Nanobody design against DNA polymerase III subunit beta

A helix-borne phenylalanine marked the site on this target, DNA polymerase III subunit beta from Pseudomonadota. The structures and shifts in binding described here were all computed, and none was measured.

Target sequence: MLHGDKERELEIKAMLRRQLQKAGPMLLGHKVFLFGSRAMGDAGPRSDFDVGVFGGEPLPLRDYFAIEDMLDALPTLYKIDWVDFNRVSPEFREWAMKQIEFLYE

Starting nanobody: QVQLQESGGGSVQAGGSLRLSCVASGSDISNLDVDWYRQAPGKQRELVAGIYNNGRIEYGDFVKGRFTISRDNAKNTVYLQMDSLKPEDTAVYYCAAALVGPSGPSGGYWGHGTQVTVSS

In silico complex, binder last:
Amino acid sequence: MLHGDKERELEIKAMLRRQLQKAGPMLLGHKVFLFGSRAMGDAGPRSDFDVGVFGGEPLPLRDYFAIEDMLDALPTLYKIDWVDFNRVSPEFREWAMKQIEFLYE
Amino acid sequence: QVQLQESGGGSVQAGGSLRLSCVASGSDISNLDVDWYRQAPGKQRELVAGIYNNGRIEYGDFVKGRFTISRDNAKNTVYLQMDSLKPEDTAVYYCAAALVGPSGPSGGYWGHGTQVTVSS
Repeated sequence: MLHGDKERELEIKAMLRRQLQKAGPMLLGHKVFLFGSRAMGDAGPRSDFDVGVFGGEPLPLRDYFAIEDMLDALPTLYKIDWVDFNRVSPEFREWAMKQIEFLYE
Repeated sequence: QVQLQESGGGSVQAGGSLRLSCVASGSDISNLDVDWYRQAPGKQRELVAGIYNNGRIEYGDFVKGRFTISRDNAKNTVYLQMDSLKPEDTAVYYCAAALVGPSGPSGGYWGHGTQVTVSS
């Protein structure tokens, strides 16, 4: 990864963390993390930021969409995928959560 | 890819009724968690009703028994029956959904909205 690419990645992660702190009341009992290539260390410079949320139950759908709006409002051209891991299959969840980086706990 | 299309909006006098439809394609409606939202000019989007994969139903506080959400799996459609309409119900109504159980990442889906206008 080129020097500017690593610095941009760190900048996007910082934006994500700040926005998720603002979403804290909707995230009670849930943790938020990067998964996919950004978490595994094999991301390209243009790779998406795959963001997952997991807790004891799925987020209420209204909270899921509210947080999606907050993430979409970030001043970046990178695509941020927002995924509720209580809605995905158990098989995908187990596989994807083998290597994650927490953004909010 | 899941697509949602609303219909059934229009103009009605206060006290009247309308039935909104949200037709899904690209997935069975039984695999979706579905909400109806509304948004009036200058106001924040608010939950009207939801019907979920686990069978649970939810209503916004302002509904107070006037609206009923339902699902017809054979028609791949979620309905919102709106009775005793008031001028303050005037808004664009949107259906939105999340897919349940995919073997990979999946996001949320939104319809384009249908206008409801209630005159006094």

Numbering runs sequentially along each chain, without an antibody scheme. At the start, the binder's Tyr37, Ala96 and Trp110 lay against that phenylalanine, Phe65, while CDR3 ran along the target's Arg87 to Ser89 loop.

Round 1. After changing glutamate 58 to aspartate, alanine 98 to valine and glycine 104 to glutamate, the binder was predicted to bind tighter. In CDR3, Ala98 had only grazed the target's Leu61 and Arg87, whereas valine packed against both, plus Tyr64 and Phe65. Filling this largely hydrophobic space probably helped most, since neither other new residue made steady contact. All three changes were kept.

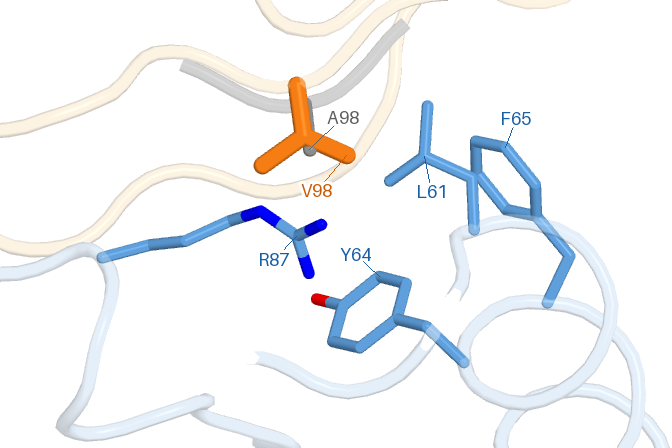
Alanine 98 to valine, with the old side chain gray, the new one orange and the target's Leu61, Tyr64, Phe65 and Arg87 blue. The close-ups each come from a single predicted structure, whose polar contacts are dashed; a bond that most other predictions lack is treated as absent in the text.

Round 2. Changing serine 103 to asparagine and glycine 107 to leucine raised predicted affinity. Ser103 had brushed the target's Ser89 and Phe92, and the longer amide hydrogen-bonded to Ser89 and the Phe92 backbone. Leu107 touched the target only lightly, so asparagine seemed the likelier contributor. Both were carried forward.

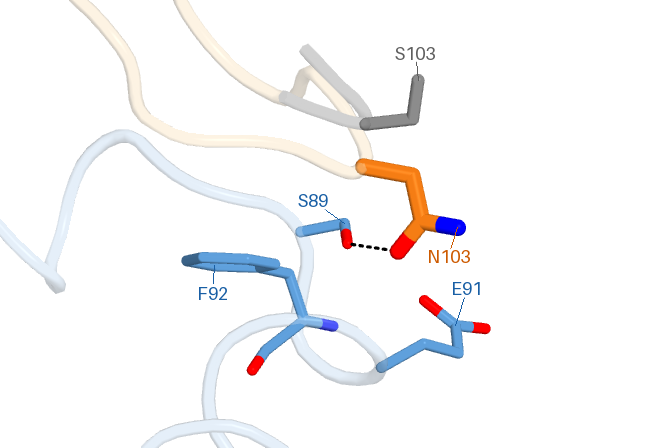
Serine 103 to asparagine, beside the target's Ser89, Glu91 and Phe92.

Round 3. With isoleucine 29 changed to valine and aspartate 35 to glycine, modelled binding was better. Position 29 in CDR1 made no steady contact either way. Asp35 had pressed against the target's Leu61, which glycine scarcely touched, and the binder's Tyr37 gained a hydrogen bond to that leucine's backbone. Removing a charge from a greasy surface plausibly helped. This became the best design so far.

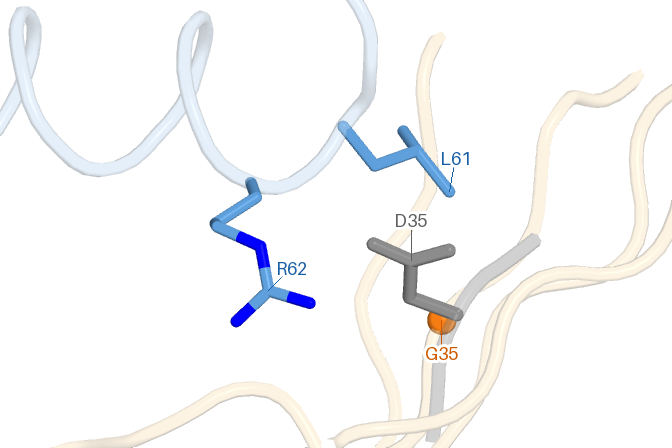
Aspartate 35 to glycine, near the target's Leu61 and Arg62.

Round 4. For asparagine 103 to aspartate with leucine 107 to arginine, the computed verdict was essentially no change. Leu107 had rested on the target's Asp81, and arginine added salt bridges to Glu68 and Asp72. Asp103 kept the Ser89 bond but lost the one to Phe92 and sat near the like-charged Glu91. Gain and loss may have cancelled, and neither change was kept.

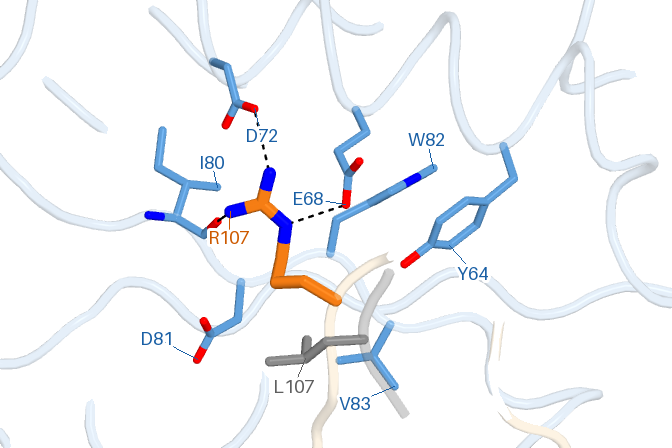
Leucine 107 to arginine, with the target's Glu68, Asp72, Ile80 and Asp81.

Round 5. Applied to the best design so far, glutamate 104 to leucine, proline 105 to tryptophan and tyrosine 109 to isoleucine strongly disfavored predicted binding. Positions 104 and 109 remained peripheral. Tryptophan retained proline's packing on the target's Val83 and Phe92 and reached Phe35 and Asp50, but the binder's Asn103 lost its Phe92 bond. Proline's rigidity may have mattered more than added surface.

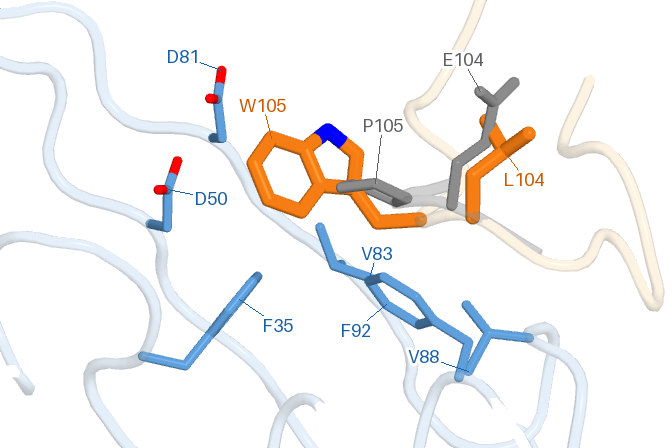
Proline 105 to tryptophan and glutamate 104 to leucine, with the target's Phe35, Asp50, Val83 and Phe92.

Round 6. After glycine 101 to leucine and asparagine 103 to serine, the binder was expected to bind far more loosely. Leu101 preserved the backbone hydrogen bond to the target's Arg87, but serine gave up asparagine's bonds to Ser89 and Phe92. That fitted round 2, although losing glycine's backbone freedom could also have cost something.

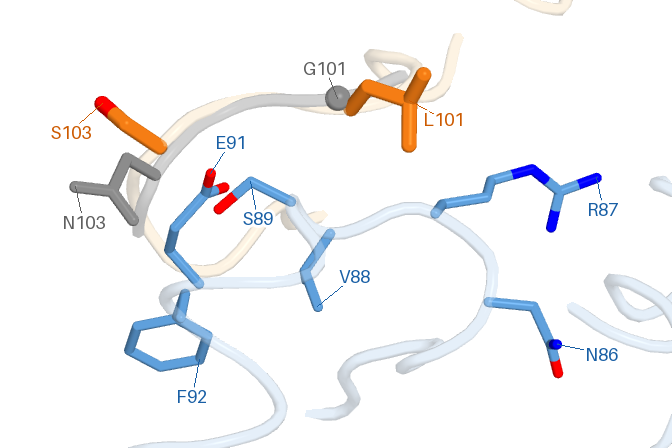
Glycine 101 to leucine and asparagine 103 to serine, along the target's Arg87, Ser89 and Phe92.

Round 7. Changing leucine 99 to isoleucine, leucine 107 to glutamine and glycine 108 to alanine lowered predicted affinity. Position 99 still just brushed the target's Arg87, while Gln107 let go of Asp81. Ala108 packed on Phe65 but lacked glycine's backbone hydrogen bond to Tyr64, perhaps a poor exchange.

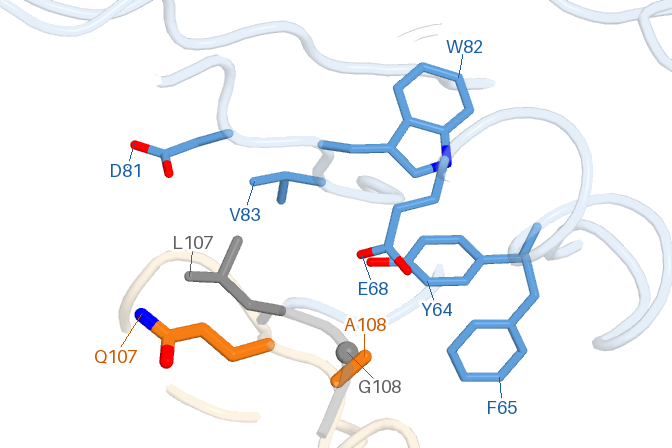
Glycine 108 to alanine and leucine 107 to glutamine, near the target's Tyr64, Phe65 and Asp81.

Round 8. With valine 100 changed to glutamate and serine 106 to glycine, modelled binding was much poorer. Glu100 lay on the target's Arg87, as valine had. Gly106 replaced serine's glancing contacts with backbone hydrogen bonds to Tyr64 and Asp84, but the binder's Asn103 lost its bonds and Pro105 left Val83. The loop had apparently settled less favorably.

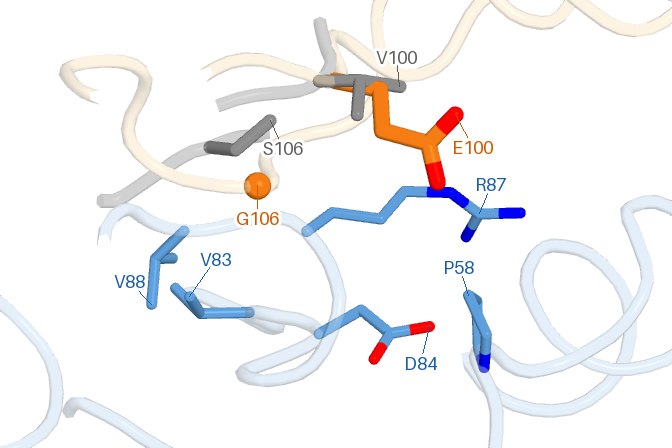
Serine 106 to glycine and valine 100 to glutamate, with the target's Val83, Asp84 and Arg87.

Round 9. For alanine 96 to tryptophan, proline 102 to aspartate and glycine 108 to isoleucine, the computed verdict was severe impairment. The original residues had engaged the target's Phe65, Ser89 and Tyr64, respectively. The variant could not be placed reliably, so crowding near Phe65 remained only a guess.

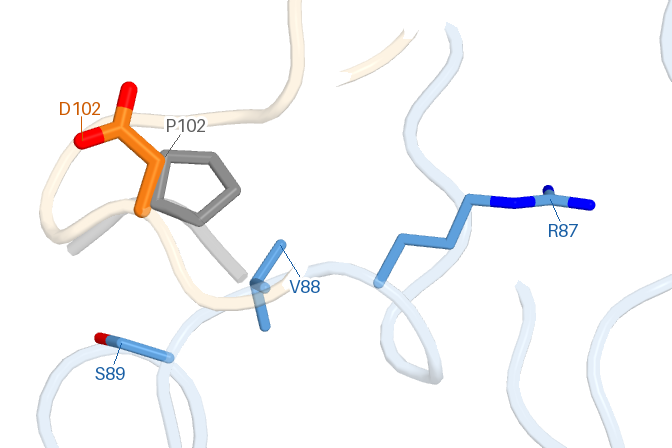
Proline 102 to aspartate, with the target's Arg87, Val88 and Ser89.

Round 10. Together, alanine 96 to leucine and leucine 107 to isoleucine heavily disfavored predicted binding. Ala96 had packed on the target's Phe65 and Leu107 on Asp81, and neither replacement held a steady contact. As in round 9, a larger residue at 96 may not have fitted.

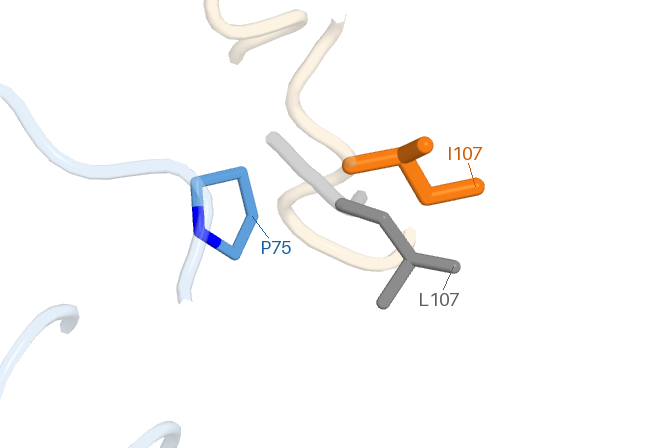
Leucine 107 to isoleucine, with the old binder laid onto the new pose and the target's Pro75 drawn.

Round 11. After valine 34 to isoleucine and tyrosine 52 to glycine, the binder was predicted to bind more loosely. Position 34 skimmed the target's Leu61 either way. In CDR2, Tyr52 had covered Pro60 and Leu61 and hydrogen-bonded to the Leu61 backbone. Glycine supplied none of this, which probably explained the loss.

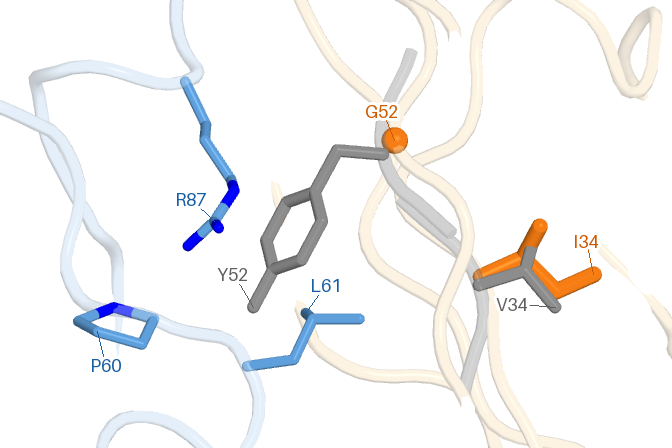
Tyrosine 52 to glycine and valine 34 to isoleucine, near the target's Pro60, Leu61 and Arg87.

Round 12. Changing glycine 50 to serine and glycine 101 to threonine reduced expected affinity. Position 50 still grazed the target's Leu61 and Thr101 kept the Arg87 backbone bond, though the binder's Tyr52 slipped off Pro60. The contacts explained little, but as in round 6, glycine may have better suited the backbone at 101.

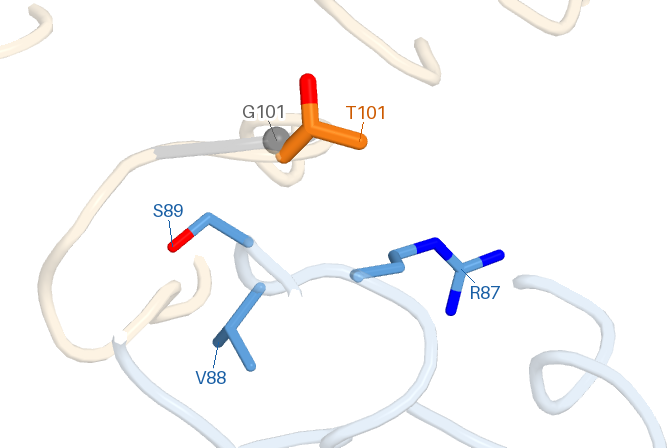
Glycine 101 to threonine, beside the target's Arg87, Val88 and Ser89.

Round 13. With glutamate 104 changed to tyrosine and leucine 107 to arginine, modelled binding was comparable. Tyr104 hardly met the target. Arg107 again reached beyond the target's Asp81 to form salt bridges with Glu68 and Asp72, but the binder's Asn103 lost its hydrogen bonds, possibly offsetting them. The best design so far stayed unchanged.

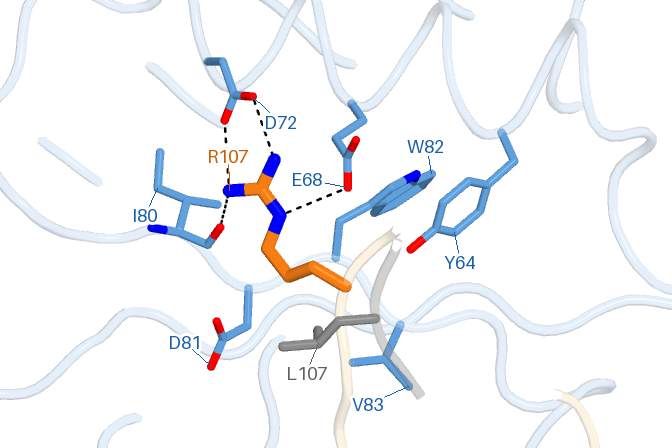
Leucine 107 to arginine, among the target's Glu68, Asp72, Ile80 and Asp81.

Round 14. For tyrosine 59 to phenylalanine with glutamate 104 to proline, the computed verdict was a large impairment. Only faint contacts disappeared directly, from 59 to the target's Arg62 and from 104 to Val88 and Phe92. However, the binder's Asn103 lost its Phe92 bond, suggesting that a proline next door distorted the loop.

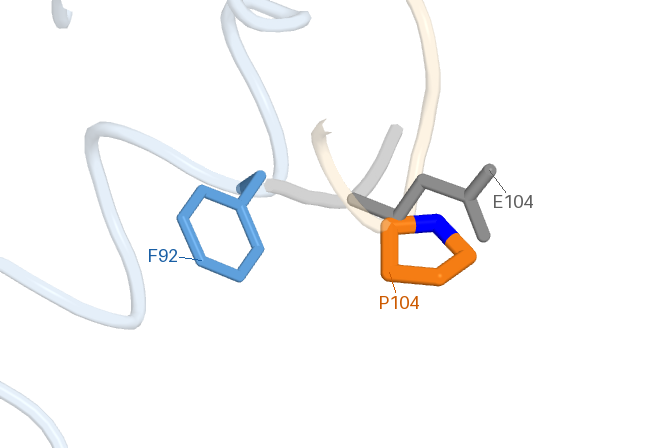
Glutamate 104 to proline, near the target's Phe92.

Round 15. Combining valine 100 to glutamate with proline 105 to methionine sharply disfavored predicted binding. This time Glu100 added a salt bridge to its packing on the target's Arg87. Met105 held Phe92 but traded Val83 for Phe35, Asp50 and Asp81, and the binder's Gly108 lost its Tyr64 bond. Both positions had featured in earlier losses, so neither could be singled out.

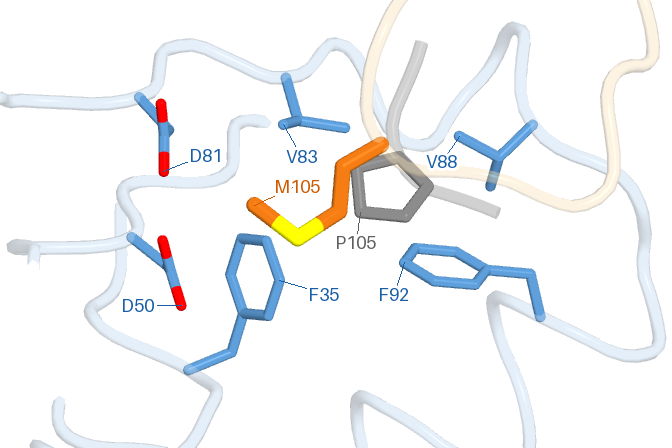
Proline 105 to methionine, with the target's Phe35, Asp50, Asp81, Val83 and Phe92.

Round 16. After glycine 35 to leucine, tyrosine 52 to phenylalanine and proline 105 to methionine, the binder was expected to bind far more weakly. No dependable pose emerged to explain why. The changes added bulk beside the target's Leu61, removed a hydroxyl near its backbone and replaced the ring that had rested on Val83 and Phe92.

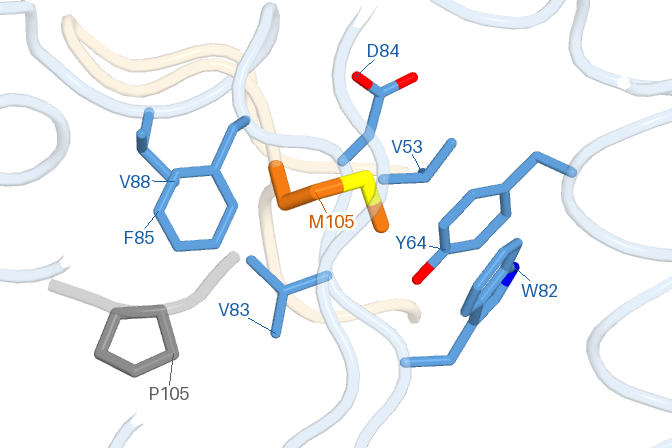
Proline 105 to methionine, with the variant laid onto the earlier design's pose and the target's Tyr64, Trp82, Val83 and Val88 drawn.

The best design overall came from round 3, carrying Val29, Gly35, Asp58, Val98, Asn103, Glu104 and Leu107. It was predicted to bind far better than the start, with a confidently modelled interface.

Final nanobody: QVQLQESGGGSVQAGGSLRLSCVASGSDVSNLDVGWYRQAPGKQRELVAGIYNNGRIDYGDFVKGRFTISRDNAKNTVYLQMDSLKPEDTAVYYCAAVLVGPNEPSLGYWGHGTQVTVSS

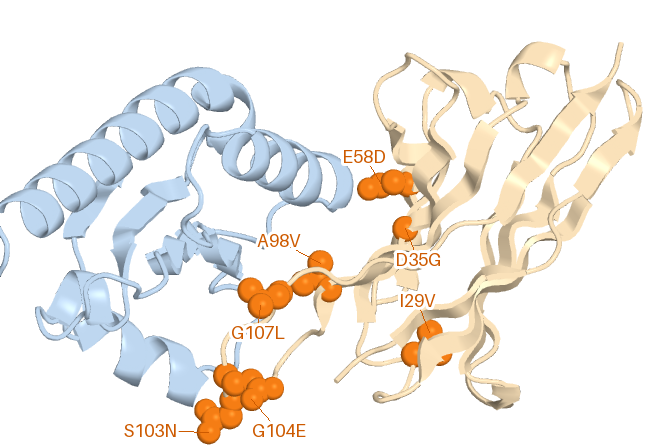
The final complex, with the target pale blue, the binder pale orange and side chains that differ from the start as orange spheres.

Although no change was tested alone, the predictions favored a close fit around the target's Leu61, Tyr64 and Phe65, with glycine at binder position 35, tyrosine at 52, alanine at 96, valine at 98 and glycine at 108. Along the target's Arg87 to Phe92, they favored Val100, Gly101 and Pro102 to hold the binder's loop in place, an amide at 103 for hydrogen bonding and a compact proline at 105. The binder's Tyr37 and Trp110 on Phe65, and the salt bridges from its Asp33 to Arg87 and Arg45 to Asp69, were never varied. Arginine at 107 appeared tolerated, without a net gain. The predictions argued against bulk at 96, 101, 105 or 108, glutamate at 100, proline at 104, and new contacts bought by disturbing CDR3's existing hydrogen bonds.